Side-chain changes in a minibinder against a bacterial AtuA-like ferredoxin-fold domain-containing protein

Target sequence: MRIKLYDIAHSRAGDKGNTLTLSLIPYSAEDYPLLCARVTAEAVSHHLQDIVAGEITRYELPNLPALQFVCQQALTGGVTTSLTMDTHGKSLSYALLEMWVETEVNGQGAMDNG

Starting binder, 93 residues: SPPPPMRIPIMLNMRLEDELDVEFIFDLFEKLMDLVLKGEIVLNNELLDKIVREIKKAIEEAKEEYEDGDDVVVIIVIDVDEDGEQTVSVEIQ

The site spans target strands bearing His10, Ser11, Arg12, Lys16, Thr19, Thr21, Ser23, Ile25, Tyr59 to Leu61, Gln68 and Val70, together with the Pro62 to Pro65 loop. The binder meets it with two helices and the loop between them. All structures and outcomes here are computed predictions, untested by experiment. Changes always refer to binder residues, and each trial is compared with the running best, initially the starting design.

Trial 1 flags p.Leu20Phe/p.Val52Arg/p.Arg53Gln for a predicted loss of affinity. In the binder's second helix, Val52 rests against target Asn63 and Leu64, whereas arginine offers a hydrogen bond to the Asn63 backbone. The new Phe20 and Gln53 make no lasting contact. Trading nonpolar contact for a polar bond may be costly here, and the changes are dropped.

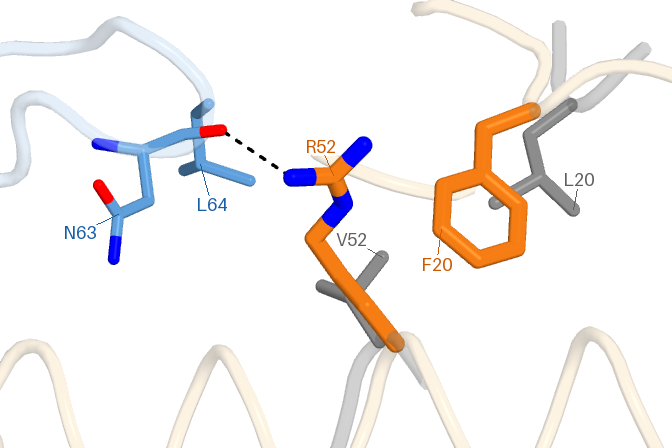
The p.Val52Arg and p.Leu20Phe changes near target Asn63 and Leu64, with the old binder overlaid on the new pose, old side chains gray, new ones orange and target residues blue. Throughout, dashed lines are the polar contacts of just the one model drawn; some don't hold up in repeat predictions, and the text doesn't count them.

In trial 2, the p.Phe26His/p.Leu37Tyr variant shows much poorer predicted binding and is discarded. In the binder's first helix, Phe26 lies across target His10, Ser11, Arg12, Ser23 and Ile25. The smaller, more polar histidine sits instead by target Ala13 and Thr21, hydrogen bonding to the latter. Tyrosine loses the contacts of Leu37 with target Lys16 and Thr19, so either change could be responsible.

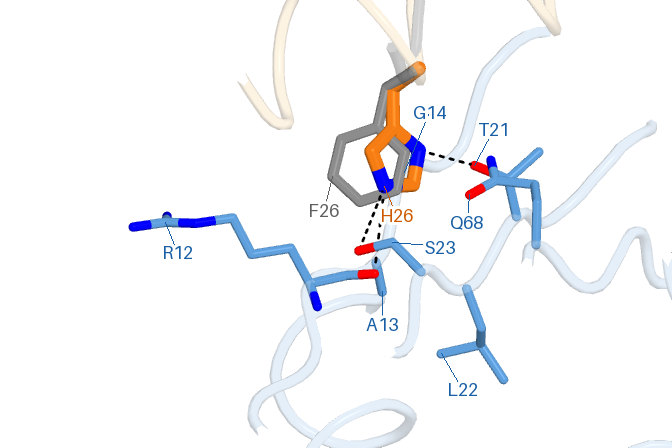
The p.Phe26His change near target Arg12, Ala13, Thr21 and Ser23, with the old binder overlaid on the new pose.

Swapped into the running best in trial 3, p.Phe26Leu/p.Met33Ala/p.Asn45Ala is predicted to impair binding severely and is not kept. The variant cannot be placed reliably, so only the old contacts offer clues. It gives up the aromatic ring at 26, the side chain that reaches target Thr21 from 33, and the amide that bonds to the target Glu60 backbone from 45.

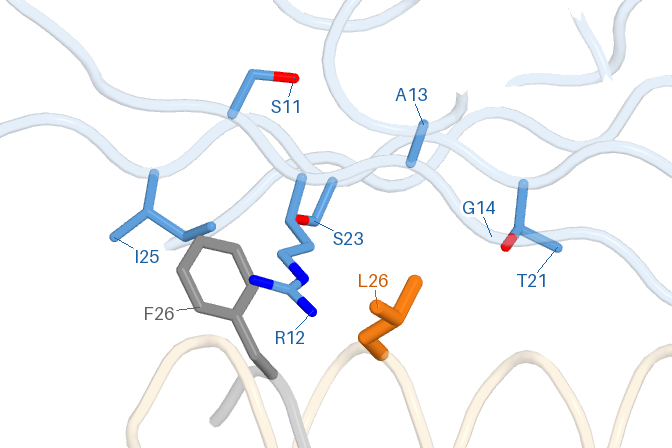
The p.Phe26Leu change with target Ser11, Arg12, Ser23 and Ile25.

Trial 4 sets p.Asp27His/p.Phe29Ile/p.Leu48Ile against the running best, and predicted binding is about tied. Histidine forfeits the salt bridge from binder Asp27 to target Arg12. Binder Ile29 keeps target Leu61 and Gln68 and trades Ser23 and Ala66 for Leu64, while binder Ile48 retains Leu61 but not Tyr59. The running best stays, though neither that bridge nor a ring at 29 appears indispensable.

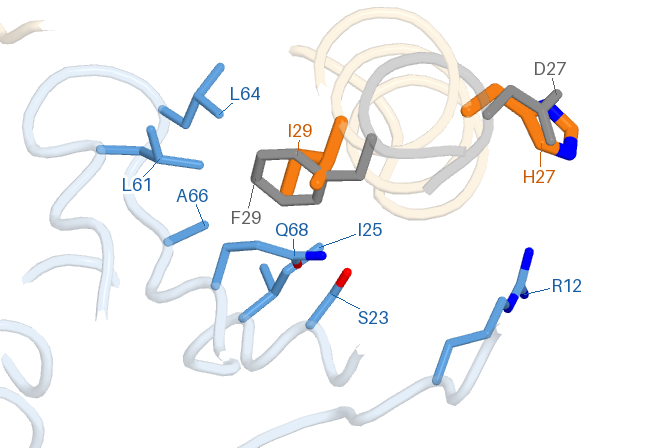
The p.Phe29Ile and p.Asp27His changes with target Arg12, Leu61, Leu64 and Gln68.

With p.Glu23Ser/p.Phe26Gln/p.Asp49Pro in trial 5, the binder's predicted hold loosens sharply, and the set is rejected. No dependable pose emerges. Serine cannot replace the salt bridge from binder Glu23 to target Arg12, and glutamine puts a polar group where the ring lay. Proline removes a hydrogen bond to target Asn63 and may distort the second helix.

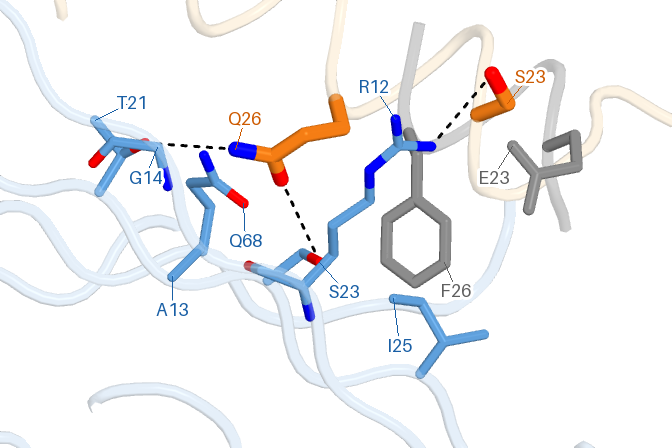
The p.Phe26Gln and p.Glu23Ser changes with target Arg12, Thr21, Ser23 and Ile25.

Trial 6 flags p.Met33Leu/p.Leu43Ile/p.Val52Phe for a large predicted affinity loss, and none is retained. The old side chains meet target Thr21, Tyr59 and the Asn63–Leu64 pair, respectively, but the variant's placement is too uncertain to interpret. All the replacements are hydrophobic, which suggests a problem of shape, perhaps the much bulkier residue at 52.

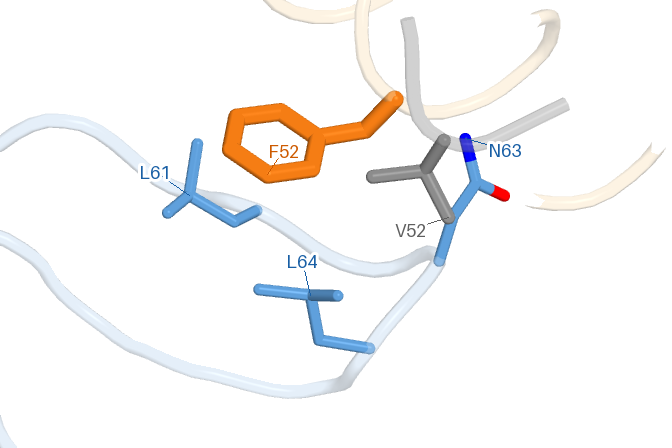
The p.Val52Phe change with target Leu61, Asn63 and Leu64.

In trial 7, the p.Phe29Tyr/p.Leu43Arg variant shows far poorer predicted binding and is set aside. Its position on the target is unresolved. Tyrosine adds a hydroxyl to a ring lodged among target Ser23, Leu61, Ala66 and Gln68, while arginine brings charge to the binder loop beside target Tyr59. Either polar group might be hard to bury.

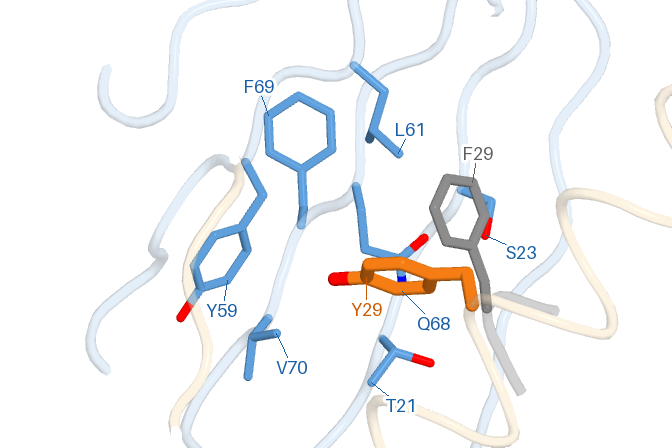
The p.Phe29Tyr change near target Ser23, Tyr59, Leu61 and Gln68, with the variant overlaid on the earlier design's pose.

Introduced in trial 8, p.Phe29Leu/p.Glu30Asp/p.Met33Val is predicted to boost binding, and the variant becomes the running best. Binder Leu29 keeps only target Leu61, Asp30 preserves the salt bridge to target Lys16, and Val33 meets target Gln68 and Val70 rather than Thr21. The backbone of binder Phe26 gains a hydrogen bond to target Arg12, while Asn45 loses its bond to target Glu60. Together, the shorter side chains may let the first helix settle closer.

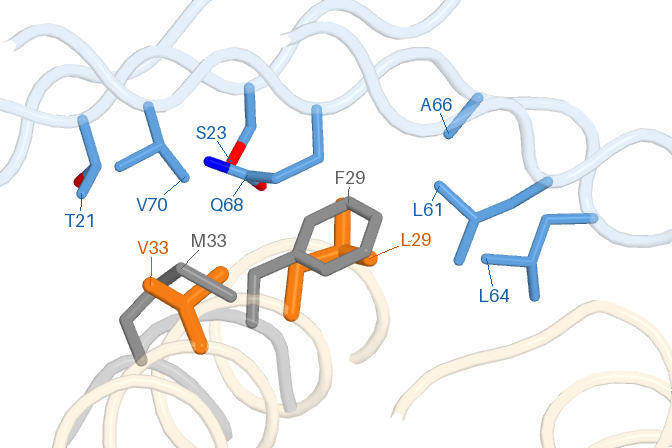
The p.Phe29Leu and p.Met33Val changes with target Thr21, Leu61, Gln68 and Val70.

Trial 9 compares p.Leu20His/p.Val33Ser/p.Asp34Ala with the running best, which keeps its place with a wide predicted advantage in binding. Serine replaces valine's nonpolar contact at target Gln68 and Val70 with a hydrogen bond to Gln68, and binder His20 stays clear of the target. Binder Ala34 only grazes target Lys16, and Asp30 switches its salt bridge from Lys16 to Arg12. Leaving that lysine unpaired plausibly adds to the cost.

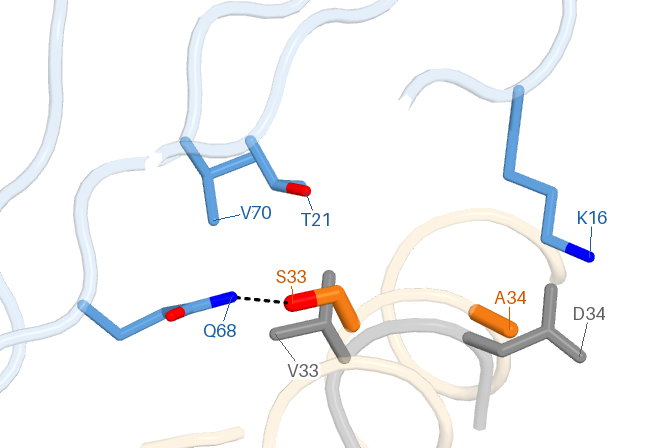
The p.Val33Ser and p.Asp34Ala changes with target Lys16, Thr21, Gln68 and Val70.

With p.Leu20Phe/p.Asp30Tyr/p.Asp34Asn in trial 10, the modelled hold loosens, so the running best stands. Binder Phe20 now reaches target Leu64, but Tyr30 loses the salt bridge to target Lys16 and Asn34 scarcely meets it. Target Arg12 also loses its bonds to binder Asp27 and the Phe26 backbone. Removing acids opposite this basic patch seems to outweigh the added contact.

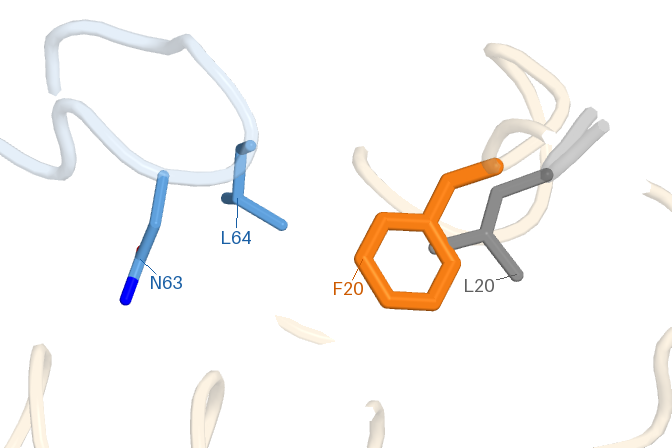
The p.Leu20Phe change with target Asn63 and Leu64.

Trial 11 flags p.Ile25Lys/p.Leu43Phe/p.Leu48Val for a predicted affinity gain, and all three are carried forward. Binder Lys25 keeps the contacts with target Ile25 and Leu64 and adds a hydrogen bond to the Leu64 backbone, as suits a long carbon chain with a polar tip. Binder Phe43 extends beyond target Tyr59 to Leu61 and Gln68, and Val48 touches Leu64 as well as Leu61. Binder Leu29 shifts from Leu61 to Leu64. The individual contributions are not separated here.

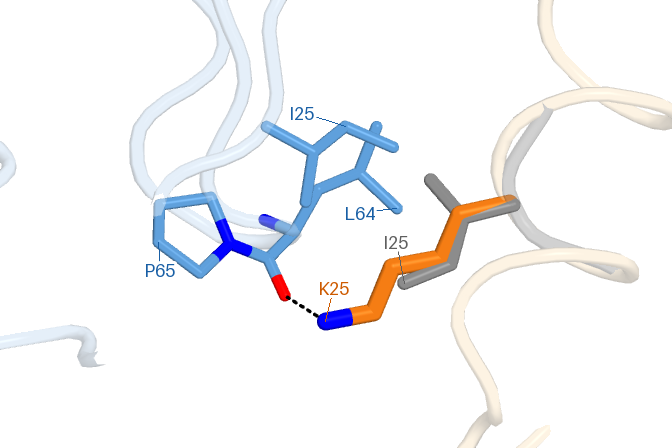
The p.Ile25Lys change with target Ile25, Leu64 and Pro65.

In trial 12, the p.Lys25Gly/p.Asp30Gln/p.Val52Met variant shows much weaker predicted binding and is dropped. Glycine, a poor helix former, loses the hydrogen bond and most of the contact with target Ile25 and Leu64. Neutral Gln30 abandons target Lys16, and the bridge from binder Asp27 to target Arg12 disappears. Binder Met52 touches target Asn63 as well as Leu64, apparently without compensating.

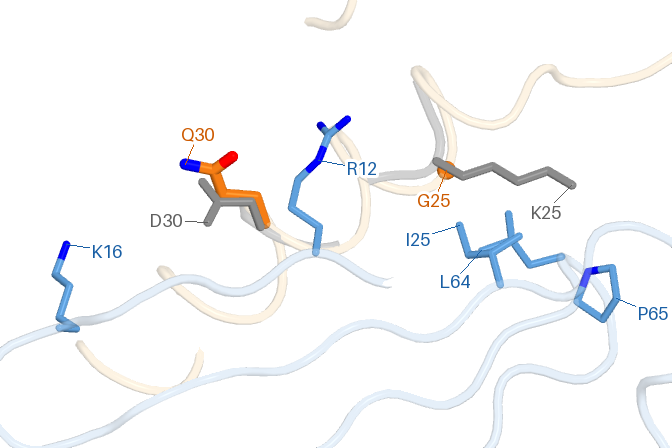
The p.Lys25Gly and p.Asp30Gln changes with target Arg12, Lys16, Ile25 and Leu64.

Placed in the running best in trial 13, p.Phe26Tyr/p.Leu37Tyr/p.Val48Ile is predicted to impair binding heavily and is not adopted. Binder Tyr26 retains the ring's contacts and adds hydrogen bonds to target His10 and the Ser11 backbone. Binder Tyr37 loses target Thr19, and Ile48 loses target Leu64. These modest differences do not readily explain so large a drop, although Tyr37 also features in the steep loss of trial 2.

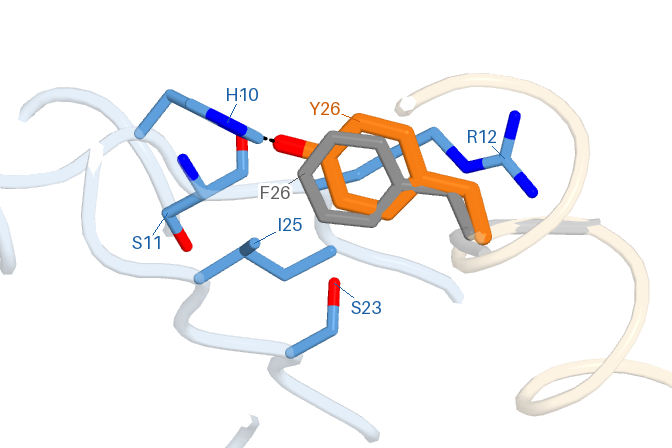
The p.Phe26Tyr change with target His10, Ser11, Arg12, Ser23 and Ile25.

Trial 14 sets p.Val36Met/p.Asp49Lys against the running best, and the predicted advantage in binding goes to the variant, which replaces it. Valine at 36 makes no lasting contact from the first helix, whereas the longer, flexible methionine reaches target Tyr59. Binder Lys49 still lies against target Asn63 but lacks the aspartate's hydrogen bond. Covering more of the tyrosine is a plausible benefit, though the charge reversal could also contribute.

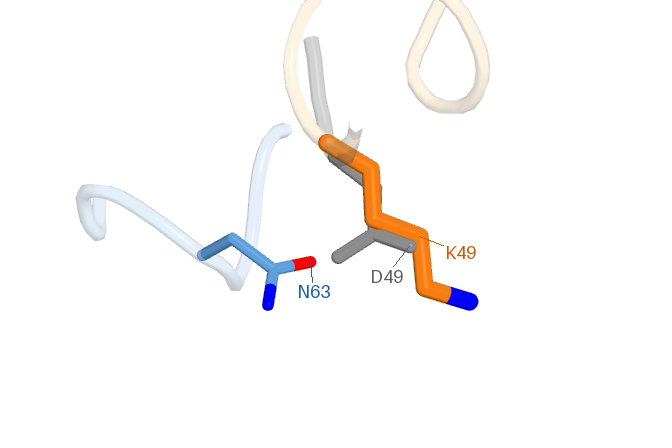
The p.Asp49Lys change with target Asn63.

With p.Phe26Trp/p.Asp30Arg in trial 15, the predicted hold weakens, and both are discarded. The larger ring keeps target His10, Arg12 and Ile25 but loses Ser11 and Ser23, suggesting a poorer fit. Binder Arg30 brings positive charge toward a basic patch and forms no stable contact. The salt bridges from binder 30 to target Lys16 and from Asp27 to target Arg12 are both lost.

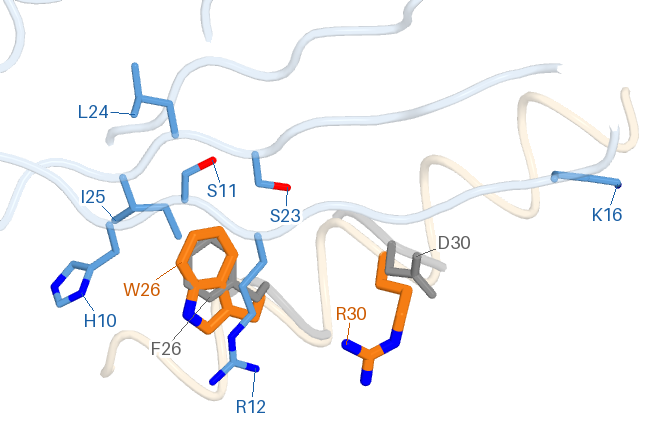
The p.Phe26Trp and p.Asp30Arg changes with target His10, Arg12, Lys16, Ser23 and Ile25.

Trial 16 flags p.Phe43Leu/p.Glu82Asp as making little predicted difference to affinity, so the running best is retained. Leucine keeps target Tyr59 while giving up Leu61 and Gln68, and binder 82 makes no lasting contact as either acid. The ring at 43 therefore seems optional, hinting that the gain in trial 11 owes more to the other changes.

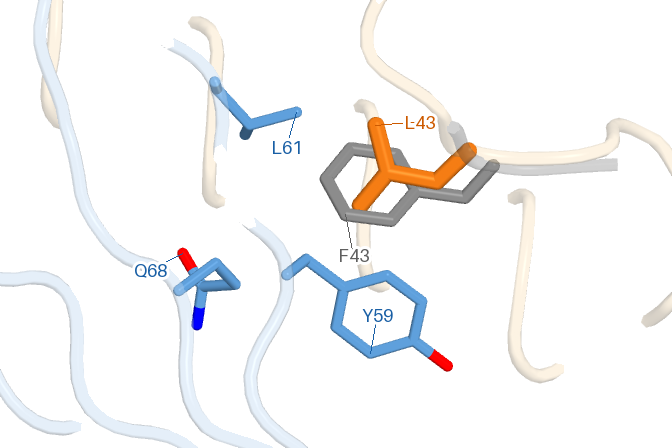
The p.Phe43Leu change with target Tyr59, Leu61 and Gln68.

The best design overall is that of trial 14, carrying p.Ile25Lys/p.Phe29Leu/p.Glu30Asp/p.Met33Val/p.Val36Met/p.Leu43Phe/p.Leu48Val/p.Asp49Lys. It is predicted to bind far better than the starting design, with a confidently modelled interface.

Final binder: SPPPPMRIPIMLNMRLEDELDVEFKFDLLDKLVDLMLKGEIVFNNELVKKIVREIKKAIEEAKEEYEDGDDVVVIIVIDVDEDGEQTVSVEIQ

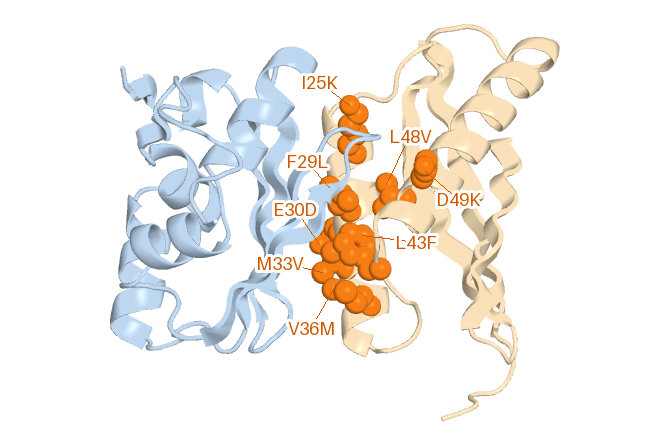
The whole final complex, with the target pale blue, the binder pale orange and side chains differing from the start as orange spheres.

Because every trial combines changes, preferences at single positions are inferences. The predictions favor phenylalanine at binder 26, spanning target His10 to Arg12, Ser23 and Ile25; every variant replacing it fares worse. They favor acids at binder 23 and 27 facing target Arg12, though 27 seems negotiable, and at 30 and 34 facing target Lys16. They also favor compact aliphatic residues at binder 29, 33, 48 and 52, against target Leu61, Leu64, Thr21 and Gln68, and leucine at 37 beside target Lys16 and Thr19.

Toward the edges, the predictions favor binder Lys25 reaching the target Leu64 backbone, Lys49 beside target Asn63, and Met36 with phenylalanine or leucine at 43 covering target Tyr59. They disfavor neutral or basic residues at 30, larger side chains at 52, tyrosine at 29 or 37, and glycine or proline in the contacting helices. New hydrogen bonds that come at the expense of nonpolar contact bring no predicted benefit in these trials.